# Nanobody variants against a death-on-curing family toxin

An arginine projecting from a helix, beside a patch of nonpolar side chains, marked the site on the target, a death-on-curing family toxin from an Enterobacterales type II toxin-antitoxin system.

Target sequence: MNWIDADQLIHIHDRLLQYGKGVPGMPDPDRASAICSRILNRHYYEGVNDIFELAATYLVAVARGHIFNDANKRTALMTTIIFLGNNSILLQYEGFDLEELTVGAATGEYPPERVADMLRKLAGRDE

Starting nanobody: QVQLVESGGGLVQPGRSLRLSCAASGYTVEDYLMAWYRQAPGKQRELVASIFGDFPPNYADSVKGRFTISRDNGKNTVYLQMNSLKPEDTAVYYCNVQFGDYWGQGTQVTVSS

Predicted complex (target, then binder):
Amino acid sequence: MNWIDADQLIHIHDRLLQYGKGVPGMPDPDRASAICSRILNRHYYEGVNDIFELAATYLVAVARGHIFNDANKRTALMTTIIFLGNNSILLQYEGFDLEELTVGAATGEYPPERVADMLRKLAGRDE
Amino acid sequence: QVQLVESGGGLVQPGRSLRLSCAASGYTVEDYLMAWYRQAPGKQRELVASIFGDFPPNYADSVKGRFTISRDNGKNTVYLQMNSLKPEDTAVYYCNVQFGDYWGQGTQVTVSS
């Protein structure tokens, strides 16, 4: 399984900030590492093997985590897409409101299980 | 002002190759998630390939191993190299900036004997 580490997460954010303009930087530099470690702990110690549950963990944790001064939701969404793509899963999201999904994840309206189900549907994997 | 201009489409025989180009102006392609979509007659538009920064490109299963997305930052241009073309690749191909509303006008690719 190909993970997104903290350096990659910060790199994704920095690229997106150039697109949308926002306040650069991180209030707590250790937060990115803590979030990436939380996803690894879910896999290795909590036995989570489902790629969509792990992807949902990235989306929720980064969107809610206040890692950056700005662009946390956009970074969460992009990180999730890149994580799935690094693991050979392409989301087909034409016509789907990805912003609404990300906001719902950030506010707690969509718990991680619901986020995983929605991602699974976008990948055509919703058995 | 943001513009995306696709080119390189045409009529080709099965097994041949085409290279599509998407020239962008008004922003830097390296900083965005750039994508190629296609829409066959009577079908929904589908994502074919995407590229972002230095991360590996992603591909739809139907084109893996045959299509390659790439970027030339000096020309501010994204490419789709399409090898081993099949009749089912027939579609209008669109360039897109993901999470933005900017689409090109599309370029027709027809694969037929």

Numbering is sequential along each chain and follows no antibody scheme. Initially, binder E30 and D31 formed salt bridges with that arginine, R15. Binder F52 and F55 lay against target I12 and I82, while binder F99 covered target L77, M78 and I81. All structures were predicted, and each outcome came from comparing computed interfaces, with nothing measured experimentally.

## Variant 1

E30→Q/F55→N/F99→A made predicted binding far weaker. The binder could no longer be placed reliably. It had given up a salt bridge to target R15 and two rings covering nonpolar helix surfaces, and any of these losses may have contributed.

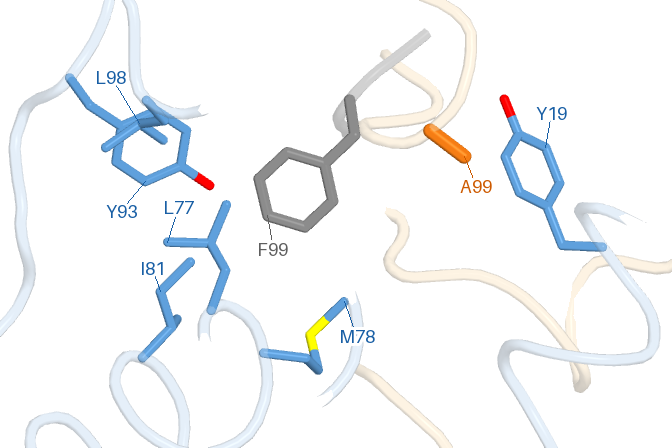
F99→A overlaid on the earlier pose near target L77, M78 and I81, with the old side chain gray, the new one orange and target residues blue. In every panel, a dashed line is a polar contact in that particular model; some don't hold up in repeat predictions, and the text doesn't count them.

## Variant 2

D54→F/P56→G/F99→W was computed to be highly unfavorable. No dependable pose emerged. Binder D54 and P56 had only grazed the target. Tryptophan may have been too bulky beside target L77, M78 and I81, or glycine may have loosened CDR2.

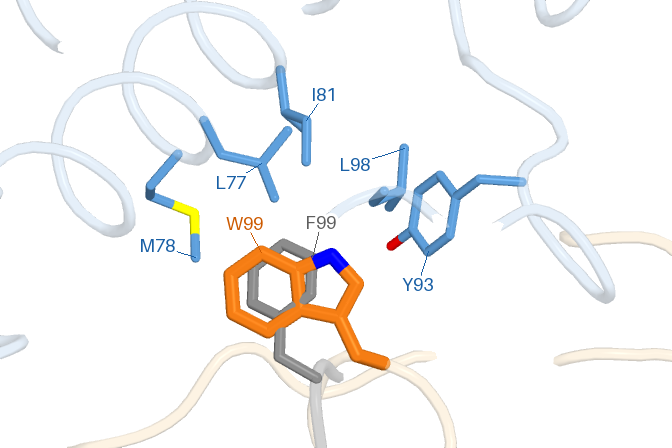
F99→W beside target L77, M78, I81 and Y93.

## Variant 3

N58→A strengthened the modelled interaction and became the baseline. Both side chains at this CDR2 position rested on target G85, where a small methyl group plausibly fitted better against the backbone. Binder F55 gained target I4 and binder D61 formed a salt bridge with target R125, although binder K64 also approached that positive charge and binder F52 lost target M78.

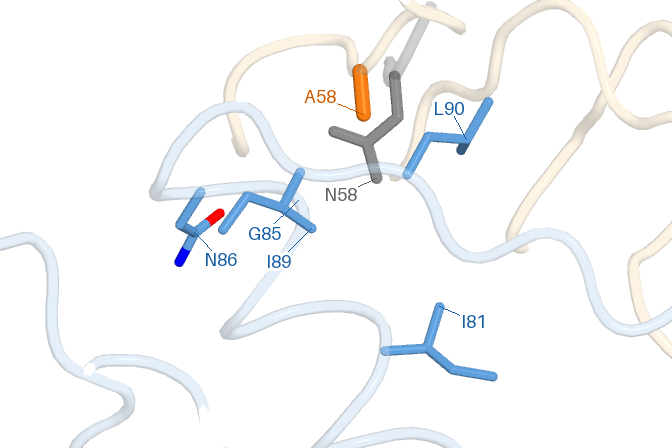
N58→A near target G85, N86 and L90.

## Variant 4

With F52→W/Y59→M/F99→M, predicted binding was weaker. The larger ring at CDR2 position 52 added target L16 and M78, but binder M99 only brushed the patch that phenylalanine had covered. Position 59 stayed peripheral. Lost packing on that patch and at target I4 and G85 may have outweighed the gains.

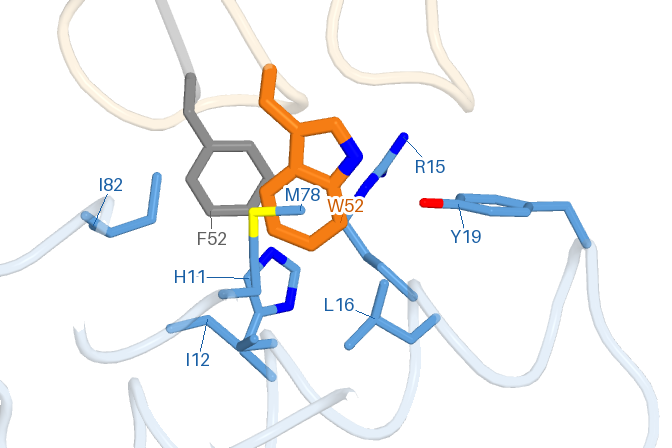
F52→W among target I12, R15, L16, M78 and I82.

## Variant 5

Y27→V/L33→M/F99→M was predicted to be harmless, but was not kept. In CDR1, V27 lost target Y19, while M33 picked up target I81, which position 99 had released. One methionine may therefore have compensated for the other.

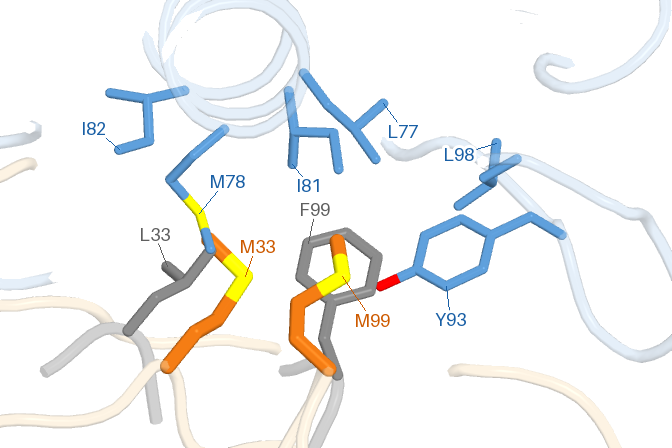
F99→M and L33→M around target L77, M78 and I81.

## Variant 6

Y32→L/F55→N left predicted binding about the same, and the baseline stood. Binder position 32 shifted from target Y19 to R15 and L16. Position 55 exchanged packing on target I4, Q8 and I82 for a hydrogen bond to target N86, suggesting that new contacts could offset the missing ring.

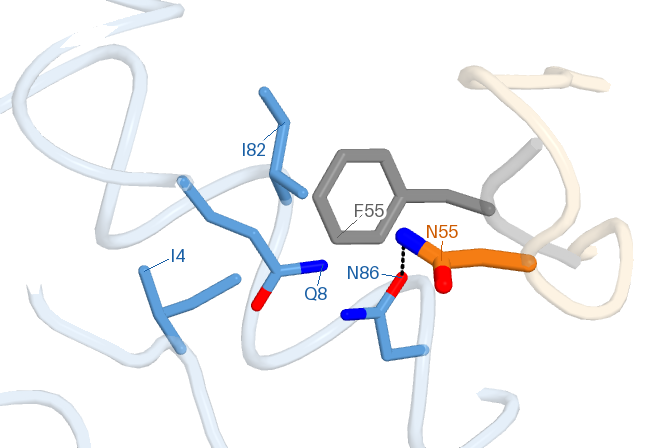
F55→N near target I4, Q8, I82 and N86.

## Variant 7

L33→T/F55→P/P56→D was predicted to be very harmful. The binder's placement became uncertain. The side chains that had met target M78 and I82 were now smaller, and moving the proline may have distorted CDR2.

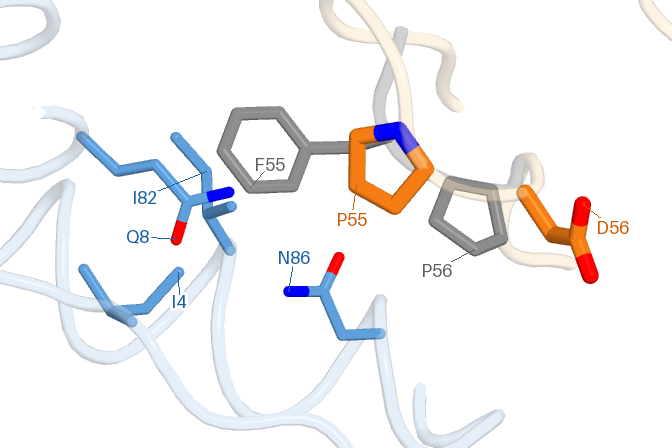
F55→P and P56→D overlaid on the earlier pose, near target I4, I82 and N86.

## Variant 8

The modelled interaction got much weaker with F52→L/P57→I/Y59→V. No reliable complex was obtained. Of these CDR2 residues, only F52 had packed substantially, against target I12, R15 and I82. Leucine lacks its flat face, though losing the rigid proline could also have mattered.

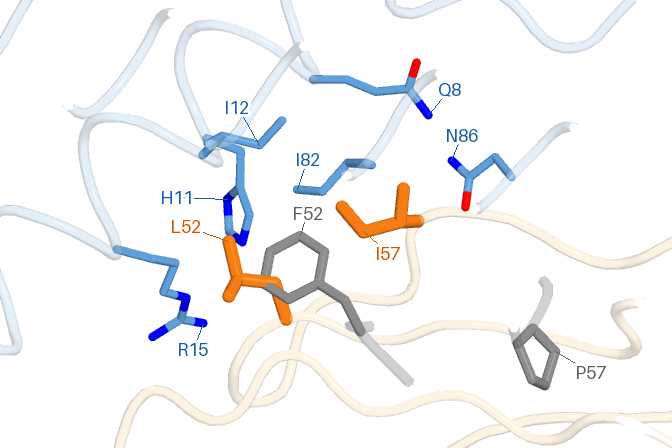
F52→L and P57→I near target I12, R15, I82 and N86.

## Variant 9

Y27→F/L33→M was computed to be neutral and was not retained. Binder M33 added target I82 and a backbone hydrogen bond to target Y19. However, binder F27 left that tyrosine and binder F99 lost target L77, so gains and losses apparently balanced.

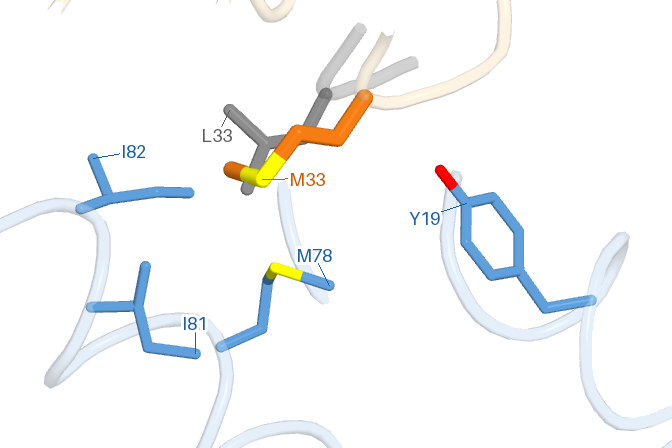
L33→M beside target Y19, M78 and I82.

## Variant 10

V97→I/F99→V made predicted binding much weaker. In CDR3, I97 lost target Y19, and V99 met that tyrosine instead of target L77, M78 and I81. Valine was probably too short to cover this nonpolar patch.

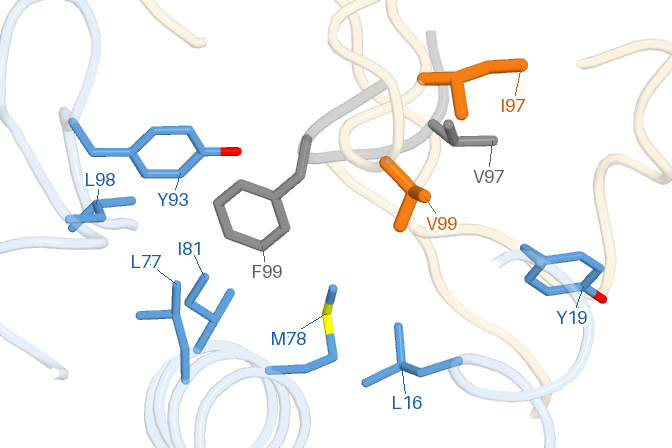
F99→V and V97→I near target Y19, L77, M78 and I81.

## Variant 11

S50→G/F52→I/A58→L was computed to be strongly unfavorable. Without a trustworthy pose, the cause remained open. Isoleucine removed the CDR2 ring beside target I12 and R15, leucine may have crowded target G85, and glycine may have added flexibility.

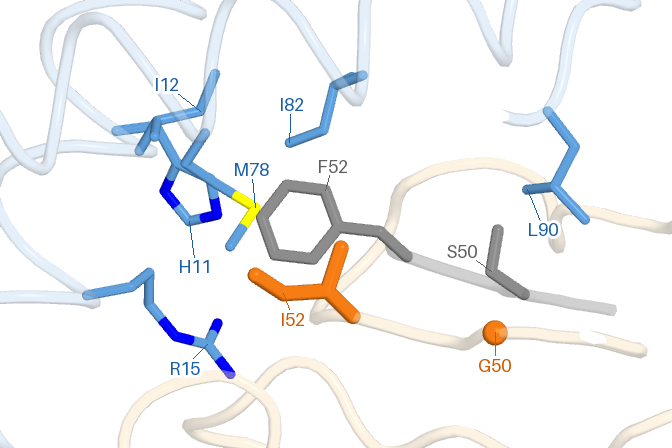
F52→I and S50→G near target I12, R15, I82 and L90.

## Variant 12

V97→I alone was predicted to be harmless, and the baseline was unchanged. Contact with target Y19 disappeared again, at no apparent cost. This pointed to F99→V as the main cause of the large loss in variant 10.

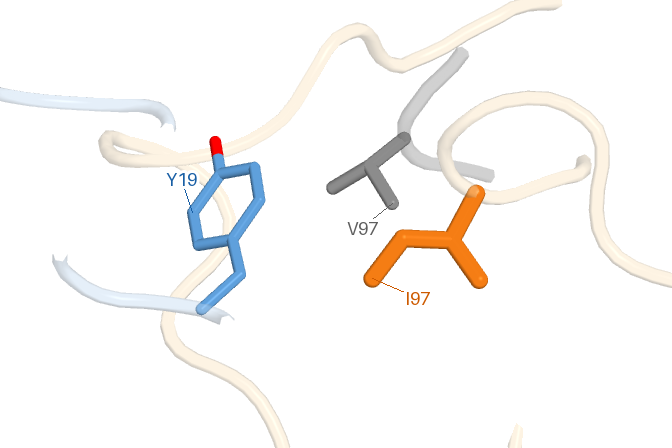
V97→I beside target Y19.

## Variant 13

A58→K/Y59→K greatly weakened the modelled interaction. The binder found no convincing position. Two long, charged side chains in CDR2 probably suited neither the close approach to target G85 nor the nonpolar target L90.

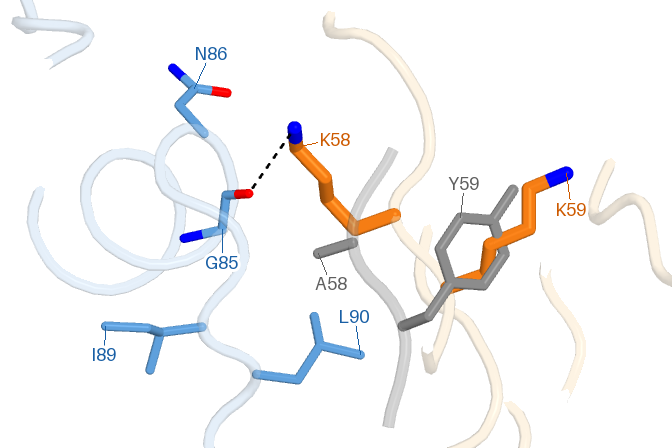
A58→K and Y59→K near target G85, N86 and L90.

## Variant 14

Q98→R was predicted to be harmful. This CDR3 arginine kept the hydrogen bond to target Y93 and added packing there, while binder A58 lost target G85. The local contacts did not explain the decline.

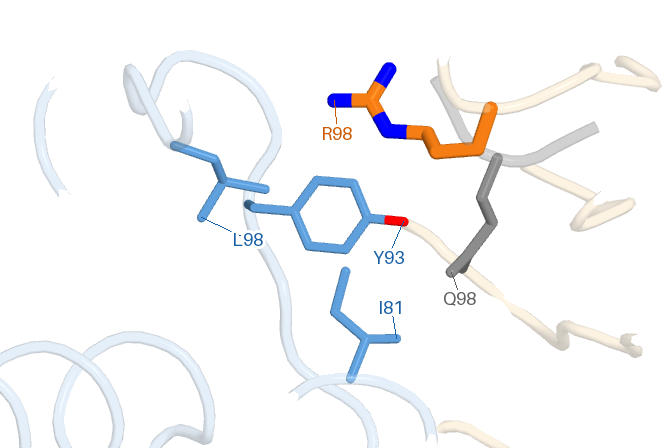
Q98→R beside target I81, Y93 and L98.

## Variant 15

Y32→L/L33→F/Q98→P was computed to be unfavorable. Binder L32 stayed on target Y19, and binder F33 extended from target M78 to I81 and Y93. Proline lost the hydrogen bond to target Y93 and may have constrained CDR3. Packing on target I4 and G85 also disappeared.

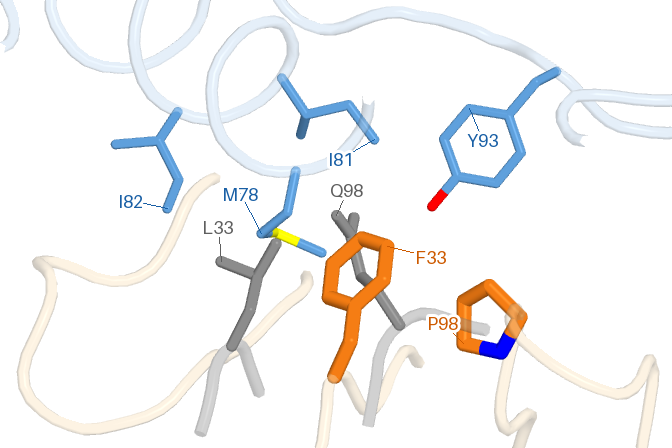
L33→F and Q98→P near target M78, I81 and Y93.

## Variant 16

Predicted binding was far weaker with D31→I/Y32→L/F55→V. The pose could not be resolved with confidence. Removing a salt bridge to target R15 while shrinking the side chain against target I4, Q8 and I82 may have cost too much at once.

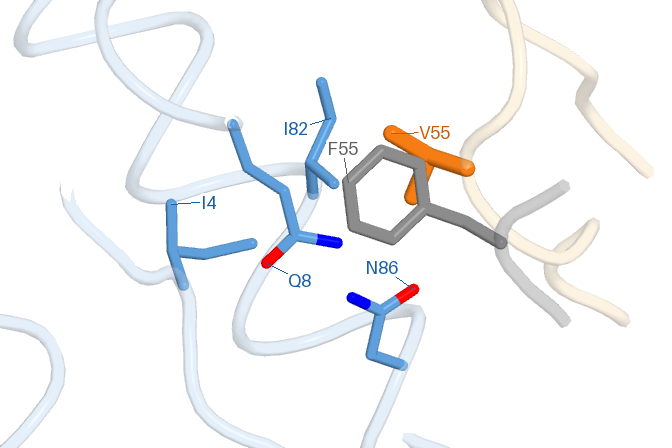
F55→V near target I4, Q8 and I82.

## Variant 17

Y27→R/D31→S/S50→A weakened the modelled interaction. Binder R27 hydrogen-bonded to the backbone of target Y19, and position 50 remained marginal. Uncharged S31 could not keep the binder's salt bridge to target R15, a possible cause that was not tested alone.

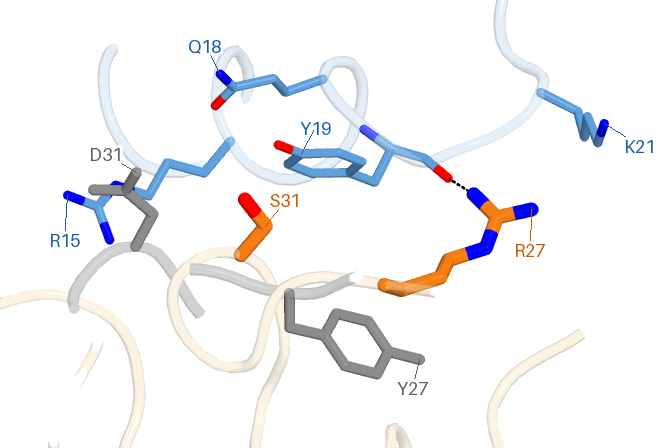
D31→S and Y27→R near target R15, Q18 and Y19.

## Variant 18

L33→F/M34→I/P56→R was computed to be favorable, and all three changes entered the baseline. Binder F33 kept target M78 and added I81. Binder R56 packed against target N86 and hydrogen-bonded to its backbone, which proline could not do. Binder I34, like the methionine before it, made no consistent contact. Wider nonpolar coverage and the new bond plausibly helped, but their shares were not separable.

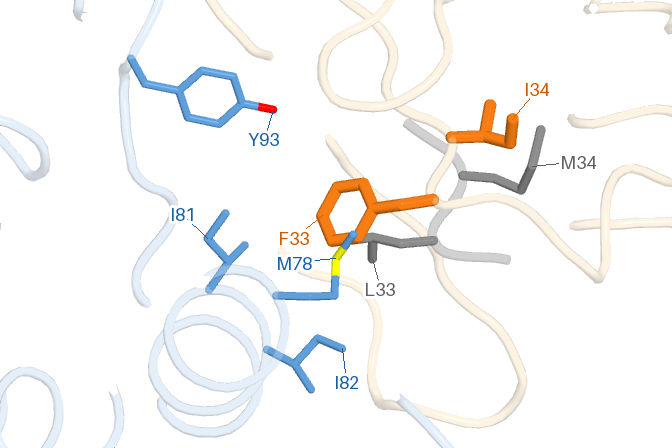
L33→F and M34→I with target M78, I81, I82 and Y93.

## Variant 19

Y32→L/D101→S was predicted to be helpful and was carried forward. Binder L32 kept target Y19, and position 101 made no lasting contact before or after. Binder F33 gained target I12, R15 and L16 while releasing I81, and binder D31 lost its salt bridge. Repacking of CDR1 may explain the gain, though neither change was isolated and earlier variants containing L32 had brought no improvement.

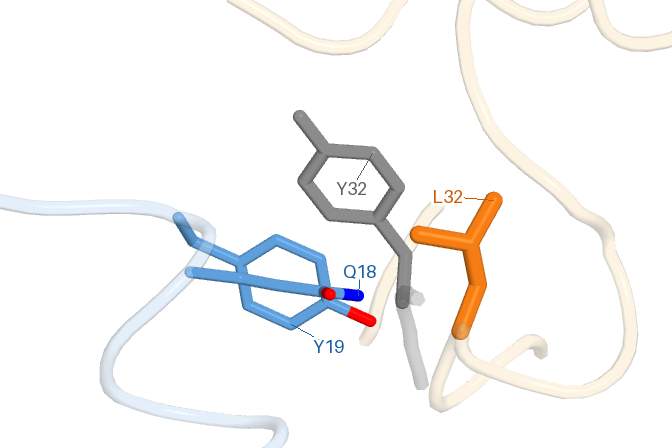
Y32→L beside target Q18 and Y19.

## The final design and the target's preferences

Variant 19 was the best overall, carrying Y32→L/L33→F/M34→I/P56→R/N58→A/D101→S, and its predicted binding was far stronger than that of the starting nanobody.

Final sequence: QVQLVESGGGLVQPGRSLRLSCAASGYTVEDLFIAWYRQAPGKQRELVASIFGDFRPAYADSVKGRFTISRDNGKNTVYLQMNSLKPEDTAVYYCNVQFGSYWGQGTQVTVSS

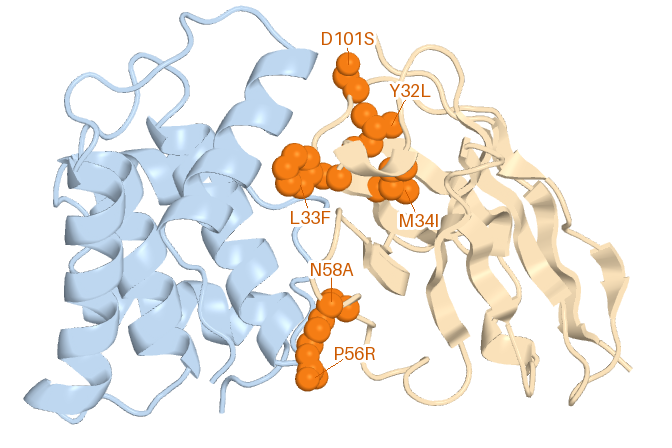
The final complex, with the target pale blue, the binder pale orange and side chains differing from the start as orange spheres.

The predictions favored an aromatic core on the target's helices. Binder F99 covered target L77, M78 and I81, while binder F33 and F52 shared target I12, R15 and I82. Every variant replacing F52 fared worse, though always alongside other changes, and F99 was replaced without cost only by methionine in a variant that also carried M33. Binder F55 extended the core toward target I4, but asparagine was tolerated there in one combination.

Around this core, the predictions favored a small residue at binder position 58 against target G85, and glutamine at 98 bonding to target Y93. Within combined changes, they also favored arginine at 56, donating a hydrogen bond to target N86, and leucine at 32 against target Y19. The framework completed the interface, with binder L47 on target L90 and binder R45 and D61 pairing with target E94 and R125. Contacts from binder positions 27 and 97 appeared dispensable.

The predictions argued most directly against valine at binder position 99 and arginine at 98. Combined changes also suggested avoiding alanine or tryptophan at 99, aliphatic residues at 52, bulky residues at 58, and proline at 55 or 98.